# Nanobody mutations at the interface with an archaeal DUF45 domain-containing protein

Target, a DUF45 domain-containing protein from Archaea: MNSQITSREKSYNNHKDLVEKILAEYMPQLGINSEVKVKLRNYKTRSAFCNLKTNTIYLNTVLLDLGEEVARYLLLHELIHIKQGKRYHNDEFYKLLYKFIPPEKVKIFQEQIIGELYNIISNAKQKHLANQEI

Starting nanobody, numbered sequentially along the chain: QVQLVESGGGLVQAGGSLRLSCAASGITSSINYEGWYRQAPGKERELVAGIFLKNGKIYYADSVKGRFTISRDNAKNTVYLQMNSLKPEDTAVYYCAASKSRSPIKFYWGQGTQVTVSS

The predicted pose of the binder on its target:
């Protein structure tokens, strides 16, 4: 009980610190002077997305455990949408993204994200089926 | 409102040292992050060093590790950047930035101080 609550609170604080570090790195370089909110949520099928009206990034907390480089990719991706005010991916989006993260690394991070989301979904389905057998 | 004032820039020969200061004033009680950024002509502003006040964690750009040291005097609300072994590539306008500990995240900026490193 106590160790699980403490471990979860410590993990959340580490994720918050990581997000603040990454925003401190990228927001100035992208010239984002507006306020940005980041909300950490657990998702099964979503990695990250943003609300352009509120400048809010929603970030799948589970994916932050894949490491700092994946977290940097996820946040940078959404920050570029905030900078452009557009949800779609045009040539200028990729030019900005690749300025900071080479295309070959982006591909690796996308594969890691997809793999983790698949594991989350697969584990949930196995747990659900096991409960129904009883 | 947070106001940031940088000082300590100037002209220095390669291999030399400078110490930048950034004094914070106004409503400073919620500040949790302070950082140094630099912008050379024709380039984007980049992170040089940052410090998180709540946990004391410090981060450096790879290009300055081992040469630059960020530190803070909490009583004076002042953050410092000690720059040693300066190179011509370090020439830039250096900016101090701060942000609050709570969402939403917004950066407050100083006016900048010029650092010029001659070869």
């Amino acid at each position: 009980m106590n160790s699980q609550i403490t471990s979860r609170e410590k993990s959340y604080n580490n994720h918050k610190d990581l997000v603040e570090k990454i925003l401190a790195e990228y927001m100035p370089q992208l010239g984002i002077n507006s306020e940005v909110k980041v909300k950490l949520r657990n998702y099964k099928t979503r990695s990250a997305f943003c609300n352009l009206k509120t400048n809010t990034i929603y970030l799948n907390t589970v994916l932050l455990d894949l490491g700092e480089e994946v977290a940097r990719y996820l946040l940078l991706h959404e920050l570029i949408h905030i900078k452009q005010g557009k949800r779609y991916h045009n040539d200028e989006f990729y030019k900005l993204l690749y300025k900071f993260i080479p295309p070959e690394k982006v591909k690796i991070f996308q594969e890691q994200i997809i793999g983790e989301l698949y594991n989350i979904i697969s584990n949930a389905k196995q747990k659900h089926l096991a409960n129904q057998e009883i | 409102q947070v106001q940031l004032v940088e000082s300590g820039g100037g002209l220095v020969q390669a291999g030399g040292s400078l110490r930048l200061s950034c004094a914070a004033s106004g409503i400073t009680s919620s500040i949790n992050y302070e950082g140094w950024y630099r912008q050379a002509p024709g380039k984007e502003r980049e992170l040089v060093a940052g410090i998180f006040l709540k946990n004391g964690k410090i981060y450096y750009a790879d290009s300055v590790k081992g040469r630059f040291t960020i530190s803070r005097d909490n009583a004076k609300n002042t953050v410092y950047l000690q720059m040693n072994s300066l190179k011509p590539e370090d020439t830039a306008v250096y900016y101090c930035a701060a942000s609050k500990s709570r969402s939403p995240i917004k950066f407050y900026w100083g006016q900048g101080t010029q650092v010029t490193v001659s070869s």

All structures were modelled, and every statement about binding is a prediction drawn from those models rather than a measurement.

## CDR3 and CDR2 beside acidic target residues

In round 1, Lys106→Arg in the nanobody's CDR3 left predicted affinity essentially unchanged. Either side chain rested against target Glu35, consistent with one long cation substituting for another. The starting nanobody remained the reference, the best design so far.

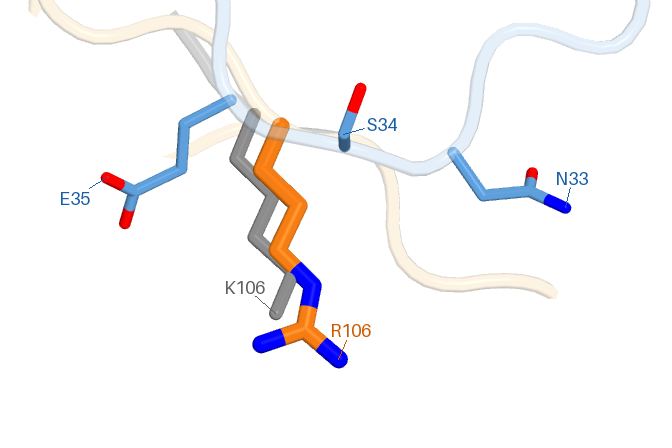
Lys106→Arg beside target Asn33, Ser34 and Glu35, with the old side chain gray, the new one orange and target residues blue. Here and below, any dashes link polar atoms that lie close in one sampled model; only those that persist from model to model count as bonds in the text.

Round 2, Asn55→Asp in CDR2, lowered predicted affinity and was discarded. Asn55 had hydrogen-bonded to target Asp17. The mutant could not be modelled reliably, so repulsion between the carboxylates was only a plausible explanation.

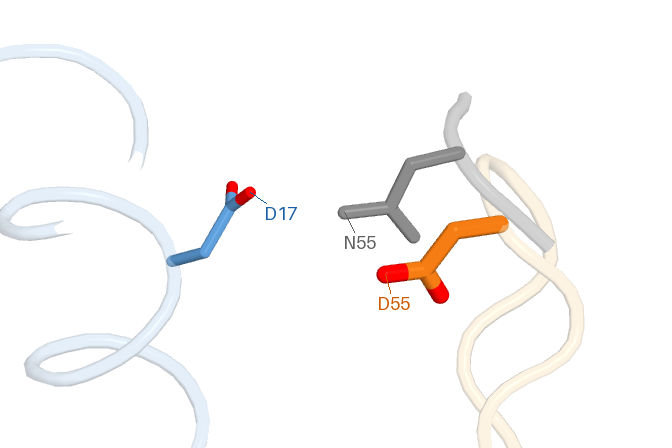
Asn55→Asp beside target Asp17.

In round 3, Ser101→Asn in CDR3 had a positive predicted effect and entered the reference. Neither residue touched the target consistently, and framework Tyr37 lost its packing against target Ala24, so the contacts did not explain the gain.

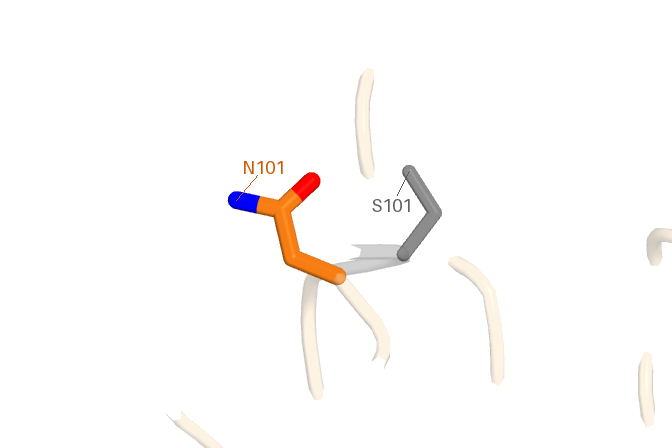
Ser101→Asn, with no target residue near enough to be drawn.

## CDR3 along the target's helix and adjoining loop

With Phe107→Met in round 4, the nanobody was expected to be a much weaker binder, and the reference stood. The phenyl ring had covered Ala24 and Met27 on the target helix. A flexible methionine may have suited this nonpolar patch less well, although no dependable placement emerged for the mutant.

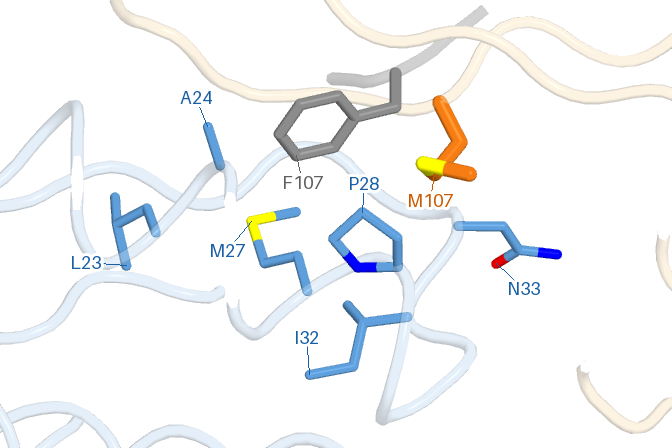
Phe107→Met near target Leu23, Ala24, Met27 and Pro28.

Round 5 introduced Pro104→Arg, which raised predicted affinity and was retained. Proline had simply lain against target Glu35. Arginine kept that contact, formed a salt bridge with the same residue and reached target Lys37, suggesting a benefit from a long, positive side chain beside the acidic loop residue.

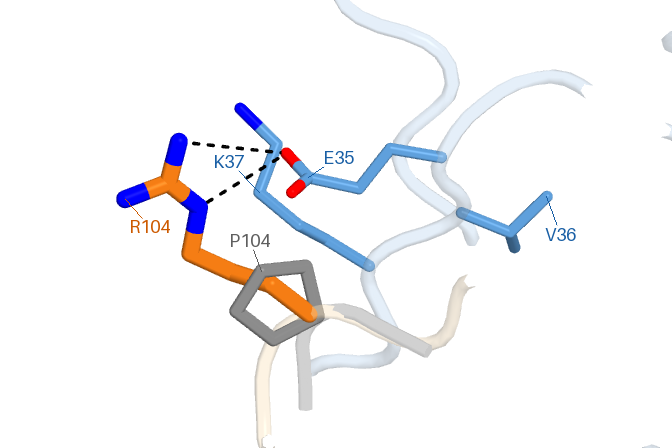
Pro104→Arg alongside target Glu35, Val36 and Lys37.

Round 6 paired Arg102→His with Lys106→Tyr, and the predicted effect was strongly negative. Arg102 had lain against target Lys16 and Glu20 and formed salt bridges with Asp17 and Glu20, whereas the shorter, largely neutral histidine made no lasting contact. Tyr106 spread across target Asn33, Ser34 and Glu35. The lost charge pairing was the likelier cause, but the mutations were not separated, and both were dropped.

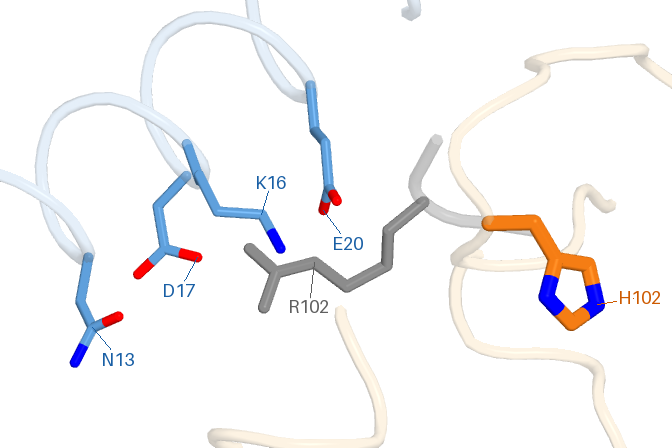
Arg102→His near target Asn13, Lys16, Asp17 and Glu20.

Round 7 repeated Lys106→Arg on the current reference, with a neutral predicted effect. Arginine again merely reproduced the contact with target Glu35, and lysine stayed.

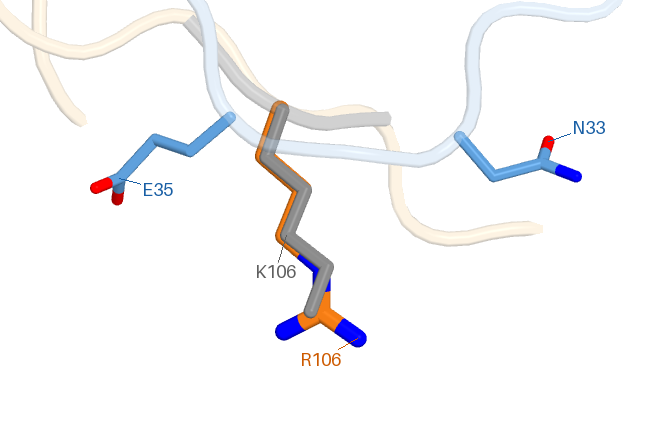
Lys106→Arg beside target Asn33 and Glu35.

## CDR2 and CDR3 around the charged face of the helix

Round 8 combined Tyr59→Trp in CDR2 with Ser103→Asn and Phe107→Ile in CDR3; predicted affinity was far lower, and none was kept. Trp59 preserved the packing against target Lys21. Where Ser103 had only grazed the target, Asn103 hydrogen-bonded to Lys16 and paired with the Val38 backbone. However, Ile107 kept target Ala24 but lost Met27. Binder Phe52 gained contact with target Asp17, while the salt bridges from binder Lys57 to Asp17 and Arg102 to Glu20 disappeared. Removal of the ring at 107 echoed round 4, but could not be blamed alone.

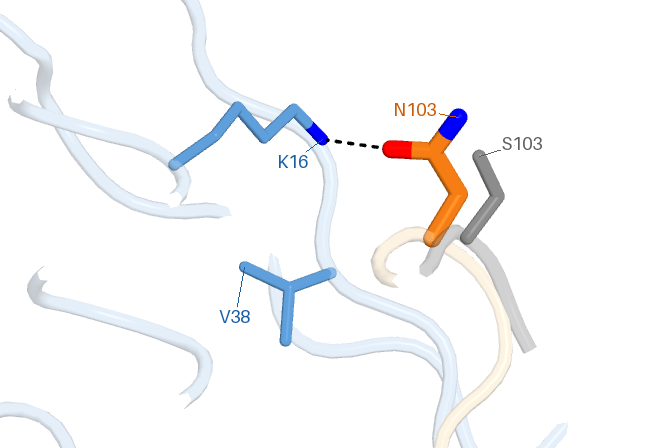
Ser103→Asn with target Lys16 and Val38.

In round 9, Tyr59→Trp with Arg102→Lys had a large negative predicted effect, leaving the reference unchanged. Trp59 touched target Ala24 as well as Lys21, but Lys102 held none of arginine's contacts, and binder Lys57 again lost its salt bridge to target Asp17. Positive charge alone seemed insufficient at 102, perhaps because arginine's broad guanidinium group can span neighbouring carboxylates. The bulky Trp59 may also have contributed.

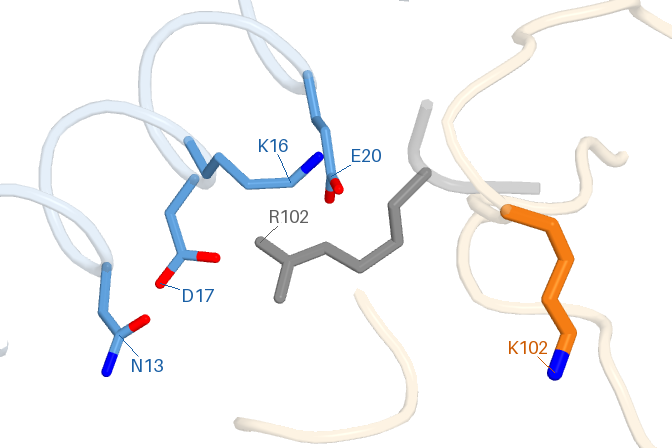
Arg102→Lys near target Asn13, Lys16, Asp17 and Glu20.

The round 10 variant, carrying Lys57→Ser, Asn101→Ser and Ser103→Asp, was expected to be a weaker binder and was set aside. Asp103 gained a salt bridge with target Lys16 and a backbone hydrogen bond with Val38. Ser57, however, gave up the salt bridge to target Asp17, and Ser101, which only brushed Glu20, undid round 3. These changes may have outweighed the new bonds.

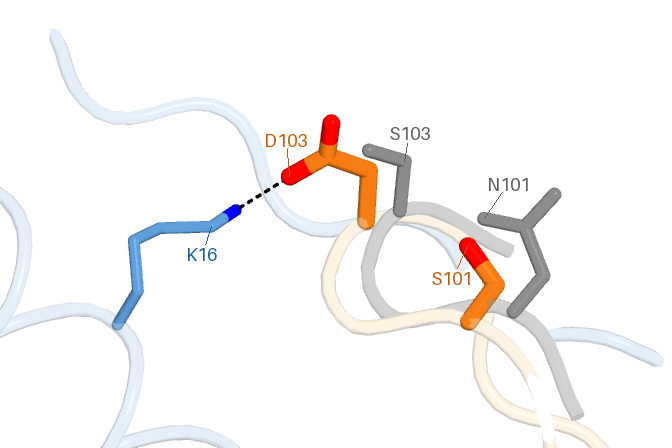
Ser103→Asp and Asn101→Ser, shown with target Lys16.

Round 11 brought Phe52→Asn in CDR2 and Ile105→Val in CDR3; predicted affinity was higher, and both joined the reference. Phe52 had leaned on target Glu20 and Lys21, whereas Asn52 hydrogen-bonded to Glu20, as binder Tyr59 now did too. Binder Arg102 traded its packing against Glu20 for a hydrogen bond to the target Lys16 backbone, and Tyr37 regained Ala24. Val105 preserved isoleucine's contacts with target Leu23 and Met27 and its backbone bond to Val36. A better polar match around Glu20 was a reasonable inference, though neither mutation was tested alone.

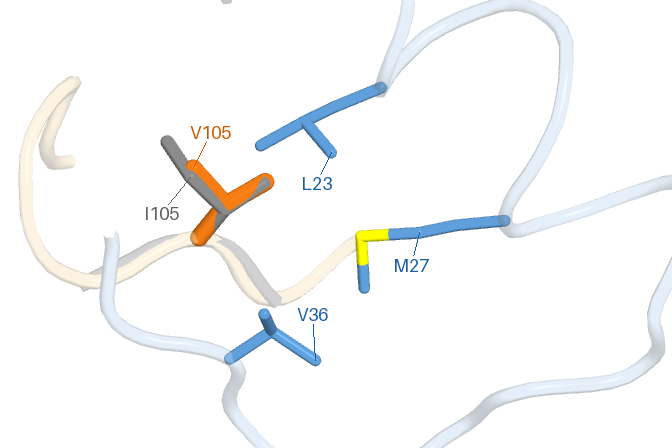
Ile105→Val with target Leu23, Met27 and Val36.

## CDR3 at the target's strand edge

In round 12, Ser99→Thr with Ser103→Trp made no appreciable difference to predicted affinity, and neither was adopted. Position 99 had no stable contact in either form. In this reference, Ser103 hydrogen-bonded to target Lys16 and the Val38 backbone. Tryptophan kept the backbone bond but replaced the other with packing against Lys16, Val38 and Leu40, possibly an even exchange. Binder Arg102 also came close to the similarly charged Lys16.

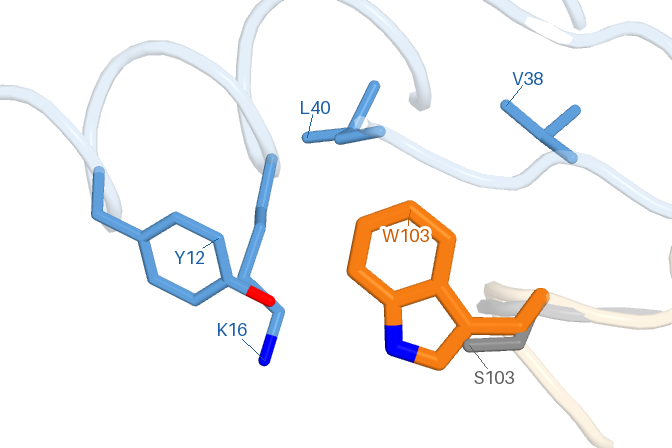
Ser103→Trp among target Tyr12, Lys16, Val38 and Leu40.

Round 13 combined Asn32→Lys in CDR1 with Ser103→Met and Val105→Asn, and predicted affinity fell sharply. Lys32 lost asparagine's faint contact with target Glu20, while Met103 lay against target Lys16, Val19, Val38 and Leu40. Asn105 kept the backbone bond to target Val36 but placed a polar amide against Leu23 and Met27, probably at a desolvation cost. Binder Leu47 and Phe107 also lost contact with target Glu25 and Ala24, respectively. No single cause was isolated, and the set was rejected.

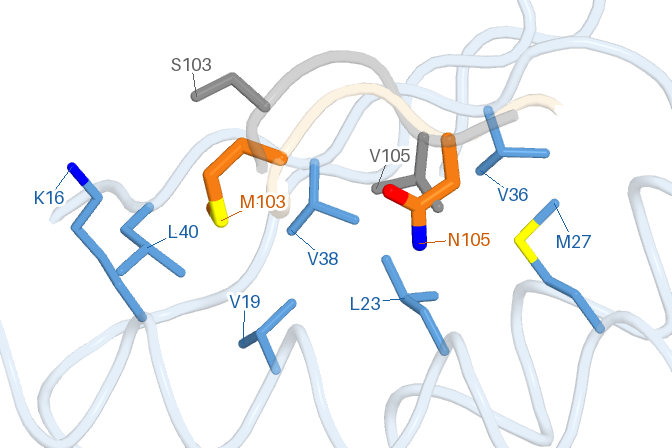
Ser103→Met and Val105→Asn near target Lys16, Val19, Leu23, Met27, Val36, Val38 and Leu40.

With Lys100→Leu, Ser103→Trp and Arg104→Lys in round 14, the nanobody was expected to be a stronger binder and became the reference. Trp103 packed as in round 12, and in both rounds binder Phe107 reached target Pro28. Binder Arg102 lost its bond to the target Lys16 backbone, but the close approach of their charges did not recur. Lys104 kept target Glu35 and released Lys37, while position 100 had no persistent contact before or after. Given round 12, tryptophan alone could not be credited, and the contacts left the gain largely unexplained.

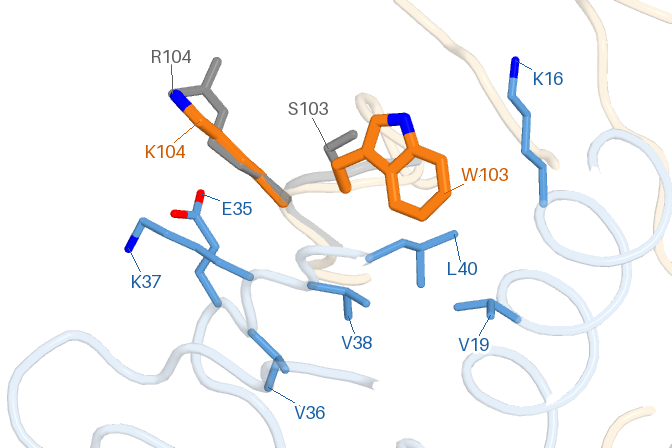
Ser103→Trp and Arg104→Lys with target residues including Lys16, Glu35, Lys37, Val38 and Leu40.

## CDR2 against the helix

In round 15, Tyr59→Gln had a negative predicted effect and was not retained. Tyrosine had hydrogen-bonded to target Glu20 and the Asp17 backbone while lying against Glu20 and Lys21. Glutamine kept only the Lys21 contact, and binder Asn52 stopped packing against Glu20. The rigid ring probably supplied both surface and a well-placed hydroxyl.

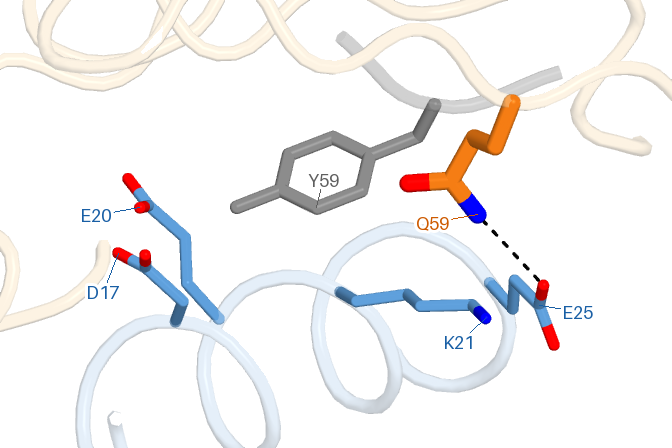
Tyr59→Gln near target Asp17, Glu20, Lys21 and Glu25.

## The whole interface

The best design came from round 14 and was expected to be a much stronger binder than the start. It carried Phe52→Asn, Lys100→Leu, Ser101→Asn, Ser103→Trp, Pro104→Lys and Ile105→Val.

Final nanobody: QVQLVESGGGLVQAGGSLRLSCAASGITSSINYEGWYRQAPGKERELVAGINLKNGKIYYADSVKGRFTISRDNAKNTVYLQMNSLKPEDTAVYYCAASLNRWKVKFYWGQGTQVTVSS

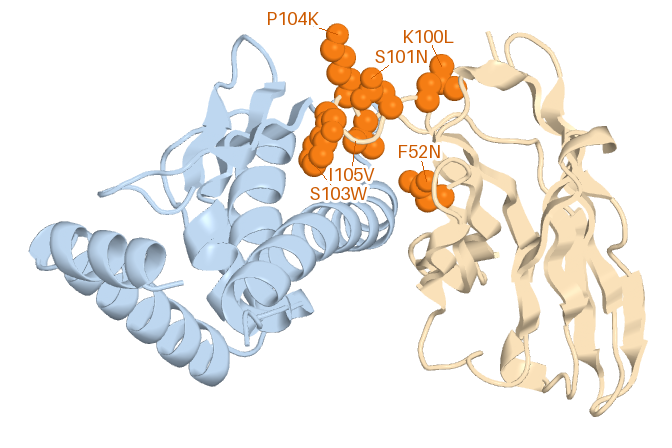
The final complex, with the target pale blue, the binder pale orange and side chains that differ from the start as orange spheres.

At target Asp17 and Glu20, the predictions favored cations and hydrogen-bond donors, supplied by binder Arg102, Lys57, Asn52, Asn55 and Tyr59. Over the nonpolar patch of target Leu23, Ala24, Met27 and Pro28, they favored phenylalanine at binder position 107 and valine or isoleucine at 105, supported by the unmutated Tyr33, Tyr37 and Trp109. Binder positions 103 and 105 paired with the backbones of target Val38 and Val36, with room for tryptophan at 103, while lysine or arginine at 104 and 106 suited target Glu35.

The predictions disfavored aspartate at binder position 55, glutamine at 59 and methionine at 107. On the less direct evidence of combined mutations, they also argued against replacing Arg102 or Lys57, and against tryptophan at 59, asparagine at 105 or isoleucine at 107.